# Designing a minibinder against a universal stress protein

The target is a universal stress protein from Amycolatopsis.

Target sequence: MDLNDAPVVVGVDGSPASRAALRWAVTEAAATGREVRAVAAWSYAPALEPGGTVLPVDEMAAAHRRTLDEVIARTVGKEPGVKVDALLIEGDPVDALLEASKDASLLALGSHGRGLLMTALLGSVSARCLRRATCPVLIFPAQVVPDEPADDLATSA

Starting binder, the first reference: MSAFEEFVEASREAFELARRLGVQLDVILDAEGRLTVRVVPPEERARRGRSALNSPPLREKARKMLDAWDEYRRERRR

Modelled complex:
């Protein structure tokens, strides 16, 4: 595998941090001749609503796909100048991101996701990816106050 | 090998070492384009103390990552 051609993979959930990661990835991929792989995960979890029916899985998937396409378009435009592959994957978001990034030059993630996985310092998805990824993982922070201190090893100049 | 490729390779080595040490390695990009490399203990290790957090080999690999990132940034601004 040639790292010069390896894609930049971005986890996308519509959060400000994930949109910042996507903007950065598109800029860097354009500069280095790479593609962007924008990955979103979702879970089919039909909920029982009073008096309602459960939406079919394919209709829920289509809705998630439309949301992903819209987030990408709003973030980097409809013609961003590089190939942005939008991947919607049903399942555990960590497994989806790790699989999609096996051949990646790097994986870019927001520090927190939107609404479903918010934690005090780092979302569970980001933390799990950081421990298991086989490529670099870059975190784009939100303004979140950490609840436990961590030691900085180094800061770039 | 380009500065970006050096960053990727150094990062793979640092993440591998962090995994072997049982710690989480956070690589965080700020708005100014600086990277900070942080070690976050797992919950179990946090209860027992923080000796693995000050790992000289991990600190050396983190420095290599950041040096390559700085060179990559210089190339991108030209």
């Amino acid at each position: 595998m040639d790292l010069n051609d390896a894609p930049v993979v971005v986890g996308v959930d519509g959060s400000p941090a994930s949109r910042a990661a996507l903007r950065w990835a598109v800029t860097e991929a354009a500069a280095t001749g790479r593609e962007v792989r924008a990955v979103a995960a979702w879970s089919y979890a039909p909920a029982l609503e009073p008096g309602g029916t459960v939406l079919p899985v394919d209709e829920m998937a289509a809705a998630h796909r439309r949301t992903l396409d819209e987030v990408i378009a709003r973030t980097v435009g409809k013609e961003p100048g590089v190939k942005v592959d939008a991947l919607l994957i049903e399942g555990d978001p960590v497994d989806a991101l790790l699989e999609a990034s096996k051949d990646a030059s790097l994986l870019a993630l927001g520090s927190h996701g939107r609404g479903l996985l918010m934690t005090a310092l780092l979302g569970s998805v980001s933390a799990r990816c950081l421990r298991r990824a086989t490529c670099p993982v870059l975190i784009f922070p939100a303004q979140v106050v950490p609840d436990e201190p961590a030691d900085d090893l180094a800061t770039s100049a | 090998m380009s500065a970006f490729e050096e960053f990727v390779e150094a990062s793979r080595e640092a993440f591998e070492l962090a995994r072997r040490l049982g710690v989480q390695l956070d690589v965080i990009l700020d708005a100014e384009g600086r990277l900070t490399v942080r070690v976050v203990p797992p919950e179990e290790r946090a209860r027992r103390g923080r000796s693995a957090l000050n790992s000289p080999p991990l600190r050396e690999k983190a420095r290599k990552m950041l040096d390559a990132w700085d060179e990559y940034r210089r190339e991108r601004r030209r």

All structures and binding outcomes here are computed predictions, and none has been measured experimentally.

## Helix 3 and strand 1

The L66->Y variant is predicted to bind less avidly than the reference. L66, in the binder's third helix, rests against A154, T155 and S156 in the target's C-terminal tail. With tyrosine there, no reliable complex emerges. The larger ring may not fit where leucine does, and the starting design stays the reference.

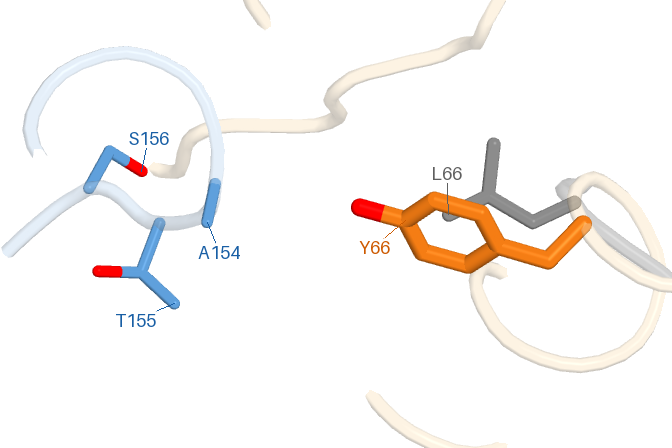
L66->Y beside the target's A154, T155 and S156, with the old side chain gray, the new one orange and target residues blue. Throughout, dashed lines are the polar contacts of just the one model drawn; some don't hold up in repeat predictions, and the text doesn't count them.

I28->F, in strand 1, leaves an about equally good binder in the prediction. Isoleucine touches the target's I139 and P141. Phenylalanine keeps I139 and trades P141 for L121 and L122 as the pose shifts. One hydrophobic arrangement seems to replace another of similar worth, so I28 stays.

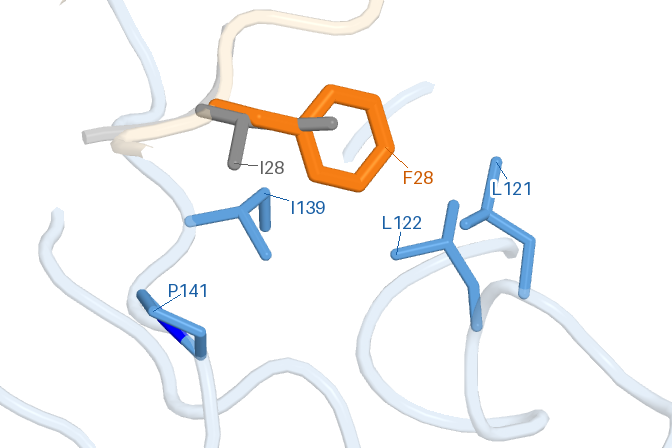
I28->F with the target's L121, L122, I139 and P141.

R76->F brings a predicted loss of affinity. This helix 3 arginine forms a salt bridge with the target's E28 and lies against A31, whereas the phenylalanine variant has no dependable pose. A nonpolar ring may be a poor neighbour for a carboxylate, and the substitution is dropped.

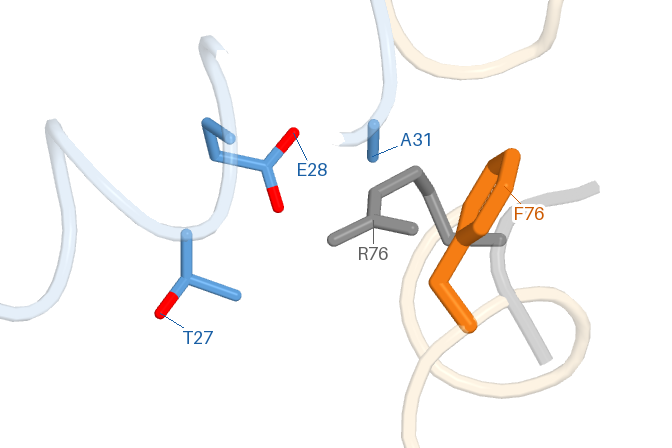
R76->F with the target's T27, E28 and A31.

## Helix 1 near the target's S105 and L106

V8->L probably makes a better binder, as modelled. Valine in helix 1 touches the target's S105, while leucine reaches L106. That gives it a hydrophobic partner, and leucine also suits a helix better than β-branched valine does. Either could contribute, and this variant becomes the reference.

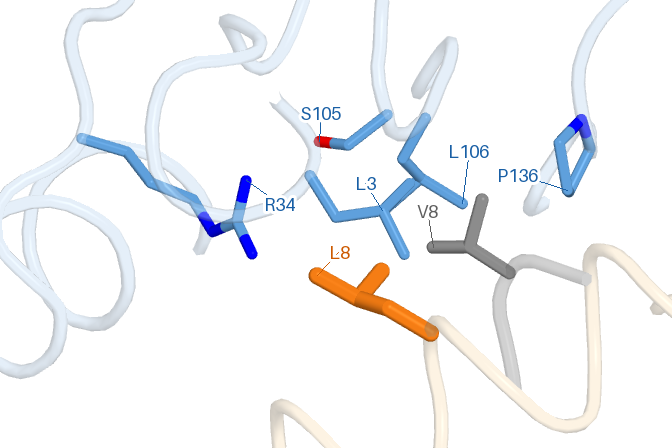
V8->L with the target's L3, R34, S105, L106 and P136.

With L8->M and A46->S together, the binder is expected to gain affinity. Methionine keeps the target's L106 and recovers S105, while binder position 46, in a loop, makes no persistent contact either way. The pose shifts, and the binder's L35 and L66 lose their contacts with S156 in the target's tail. Methionine's flexible reach is a plausible explanation, but the substitutions are not tested separately. Both carry forward into the new reference.

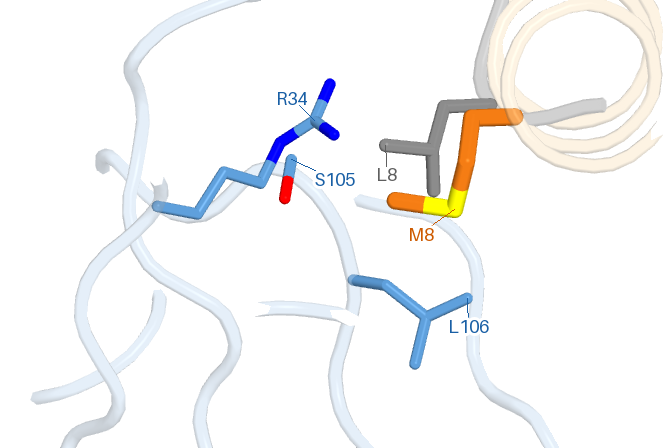
L8->M with the target's R34, S105 and L106.

The E5->D variant is predicted to bind far less avidly. In the current reference, the binder's E5 touches the target's T32 and forms a salt bridge with its R34. Aspartate keeps the bridge but loses T32, so charge alone is evidently not enough. The contact change seems small for such a loss, and aspartate's poor helix propensity may matter too. E5 stays.

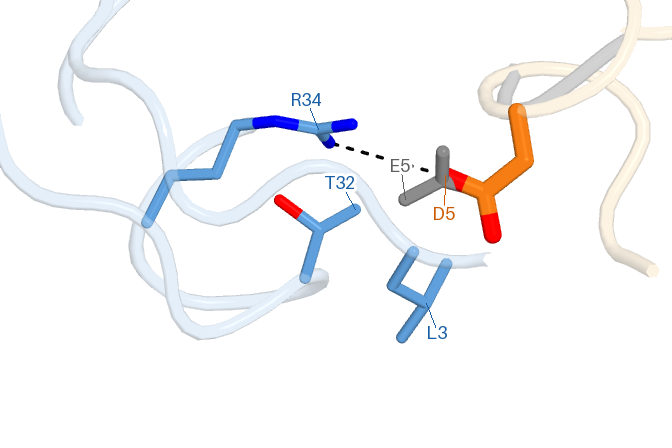
E5->D with the target's L3, T32 and R34.

## The binder's strands

V37->A with V39->I leaves a much weaker binder in the prediction. These strand 2 valines pair with the target's tail in the starting design, but by now neither has a lasting target contact, and nor do their replacements. The contacts therefore do not explain the result. The binder's own fold might be disturbed, and both valines are retained.

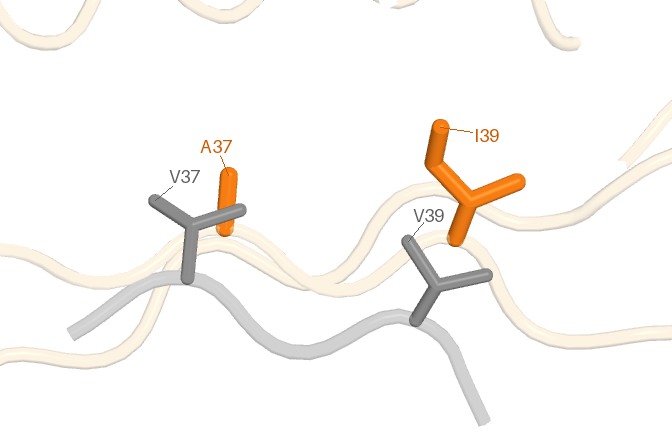
V37->A and V39->I, with no target residue close enough to be drawn.

I28->T brings a large predicted loss of affinity. The binder's I28 now lies against the target's L121 and I139, and threonine keeps only I139. The pose shifts, and the binder's F15 loses the target's C135. Since phenylalanine was tolerated earlier, this position seems to need hydrophobic bulk, which the smaller, polar threonine lacks. The reference is unchanged.

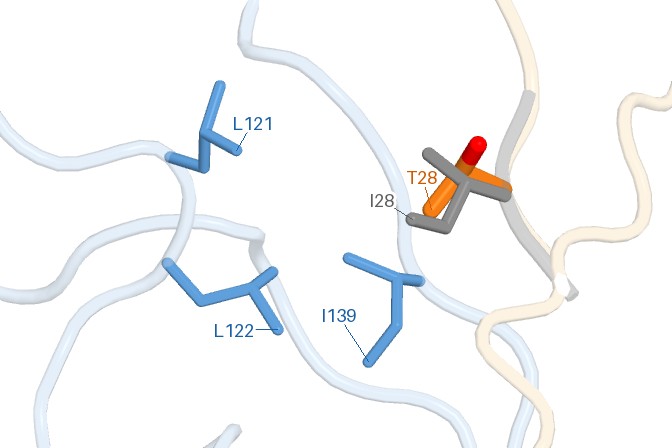
I28->T with the target's L121, L122 and I139.

V27->A is probably a better binder, by the prediction. Both residues make a backbone hydrogen bond with the target's I139, so the strand pairing survives. Elsewhere, the binder's F7 gains contact with the target's L138, while the binder's E43 loses a salt bridge to the target's R131. The smaller side chain may let helix 1 settle closer to the target's strand. This variant becomes the reference.

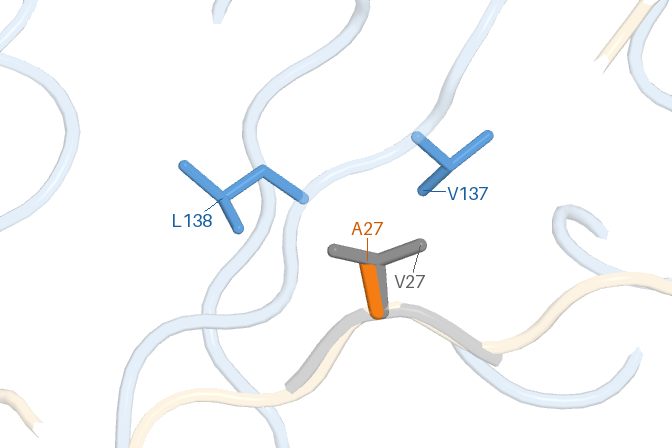
V27->A with the target's V137 and L138.

## Along the face of helix 1

With F4->L and E5->K together, predicted affinity is about level with the reference. The binder's F4 lies against the target's W24, E28 and T32, and leucine keeps W24 and E28 but exchanges T32 for T27. At position 5, the glutamate's contact with T32 dwindles to a graze with lysine.

The neighbours adjust as well. The binder's F7 picks up the target's W24, and its M8 picks up E28. Its Y72 gives up hydrogen bonds to those residues and leaves E28, resting against W24 instead. Gains and losses may cancel, and neither substitution is kept. Still, an acid at position 5 appears dispensable in this combination.

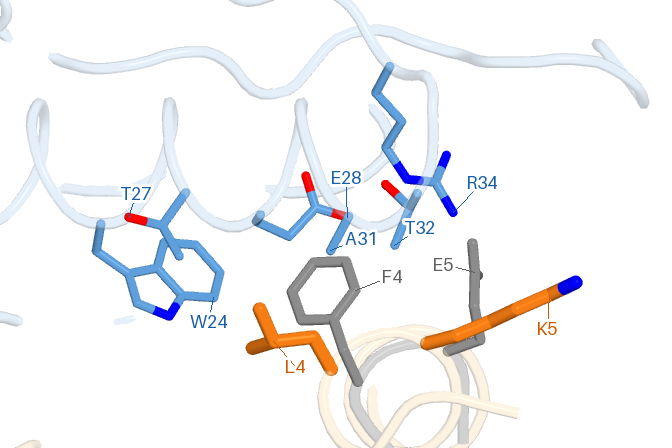
F4->L and E5->K with the target's W24, T27, E28, A31, T32 and R34.

The M8->R variant is expected to bind far less avidly. Methionine spans the target's S105 and L106, but with arginine the binder finds no convincing placement. Valine, leucine and methionine all fit here, so the likely trouble is a charged group pushed against L106, near the target's own positive R34. M8 stays.

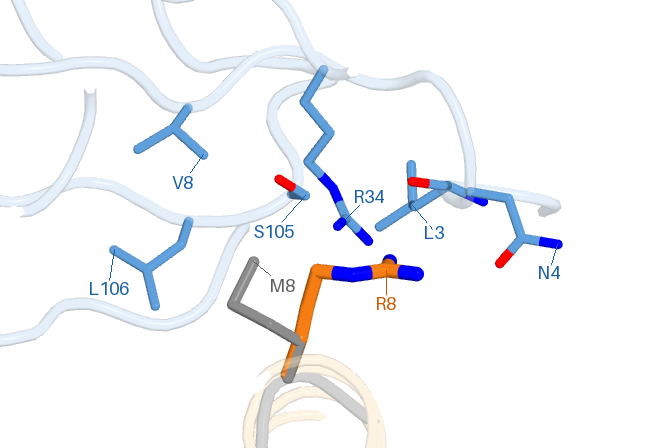
M8->R laid onto the earlier design's pose, with the target's L3, N4, V8, R34, S105 and L106.

F15->G leaves a much weaker binder, as modelled. The phenylalanine ring covers the target's T134, C135 and P136, and the glycine variant yields no trustworthy complex. Glycine removes that whole packing surface and tends to loosen a helix, so the two effects probably compound. F15 is retained.

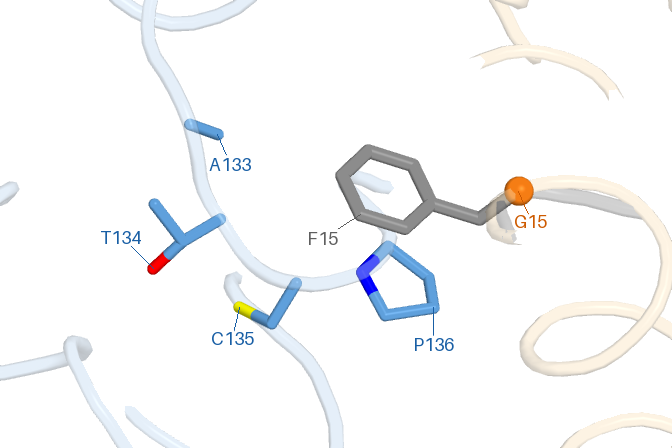
F15->G laid onto the earlier design's pose, with the target's A133, T134, C135 and P136.

S11->H brings a predicted gain in affinity. Serine touches only the target's P136, while histidine extends to V137. Next door, the binder's R12 gains contact with P136 and a hydrogen bond to the target's A104 backbone, though the binder's Q24 loses the target's R131. The ring plausibly fills space that serine leaves open and helps seat the helix. This variant becomes the reference.

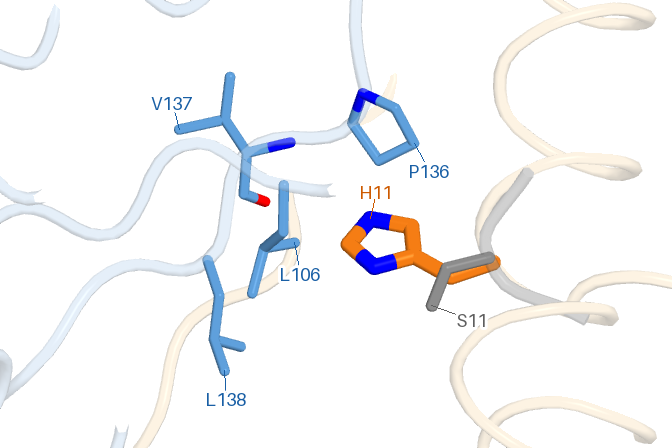
S11->H with the target's L106, P136, V137 and L138.

## Around the edges of the interface

R38->Y with Y72->H probably makes a far worse binder, according to the prediction. The binder's R38, in strand 2, only brushes the target's L121 and L122. Its Y72, in helix 3, hydrogen-bonds to the target's W24 and E28 and lies against E28. The variant has no reliable pose. Histidine may be too short to stand in for tyrosine, but the change at 38 could also be responsible. Neither is kept.

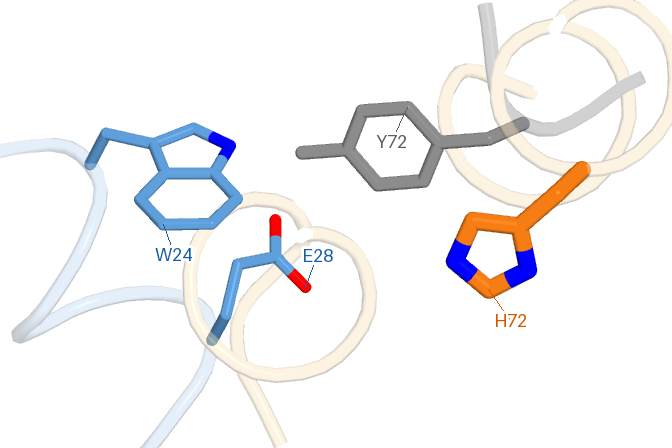
Y72->H laid onto the earlier design's pose, with the target's W24 and E28.

After E5->F and R38->V, the binder is expected to lose a great deal of affinity. In the reference, E5 forms a salt bridge with the target's R34, and R38 skims the target's L121 and L122. Again no credible complex forms. Phenylalanine may suit this polar spot poorly. However, both variants that replace R38 fare badly, so it may matter more than its light contact suggests. Both substitutions are dropped.

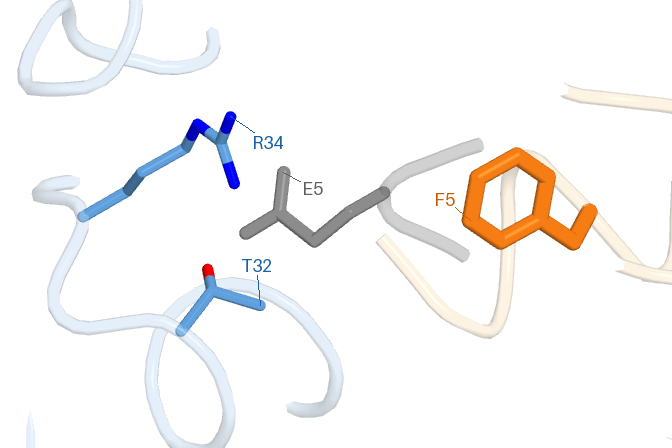
E5->F laid onto the earlier design's pose, with the target's T32 and R34.

The variant with D30->N and R76->Q is predicted to bind about as well as the reference. Binder position 30, in strand 1, only grazes the target's P141 with either residue. At 76, the salt bridge to the target's E28 fades to a faint touch. The bridge thus seems expendable in this pairing, and the earlier loss with phenylalanine may owe more to its bulky, nonpolar ring than to the missing charge. The reference stands.

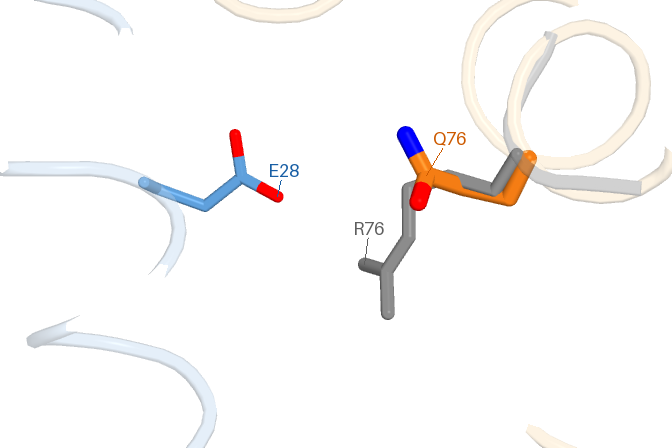
R76->Q with the target's E28, the old binder laid onto the new pose.

## What the target wants from a binder

The best design is the reference established by S11->H. It differs from the start by V8->M, S11->H, V27->A and A46->S, and is predicted to bind far better, with a confidently modelled interface.

Final binder: MSAFEEFMEAHREAFELARRLGVQLDAILDAEGRLTVRVVPPEERSRRGRSALNSPPLREKARKMLDAWDEYRRERRR

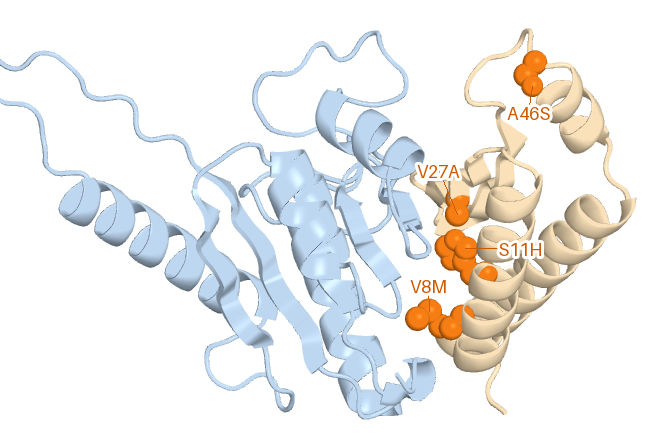
The final complex, with the target pale blue, the binder pale orange and side chains that differ from the start as orange spheres.

The predictions favor a binder that pairs a strand with the target's I139 and lays a helix across L106 and P136. The target's tail, prominent at the start, is absent from the final contacts.

On the binder's strand, A27 and L29 supply the backbone hydrogen bonds, and L29 also covers the target's L138 and F140. Alanine is preferred to valine at 27, while 28 wants a sizeable hydrophobe such as isoleucine or phenylalanine.

On helix 1, the predictions favor a long, uncharged side chain at 8, histidine over serine at 11, and keeping the ring of F15. The binder's R12 adds hydrogen bonds to the backbone of the target's A104 and S105. The binder's F4, W69 and Y72 gather around the target's W24, although the interface tolerates some rearrangement there. The salt bridges from binder positions 5 and 76 look less essential.

The substitutions to avoid, on these predictions, are aspartate at 5, arginine at 8, glycine at 15, threonine at 28, tyrosine at 66 and phenylalanine at 76. Strand 2 also deserves caution, since every variant that alters V37, R38 or V39 is predicted to bind far worse, although none changes one of them alone.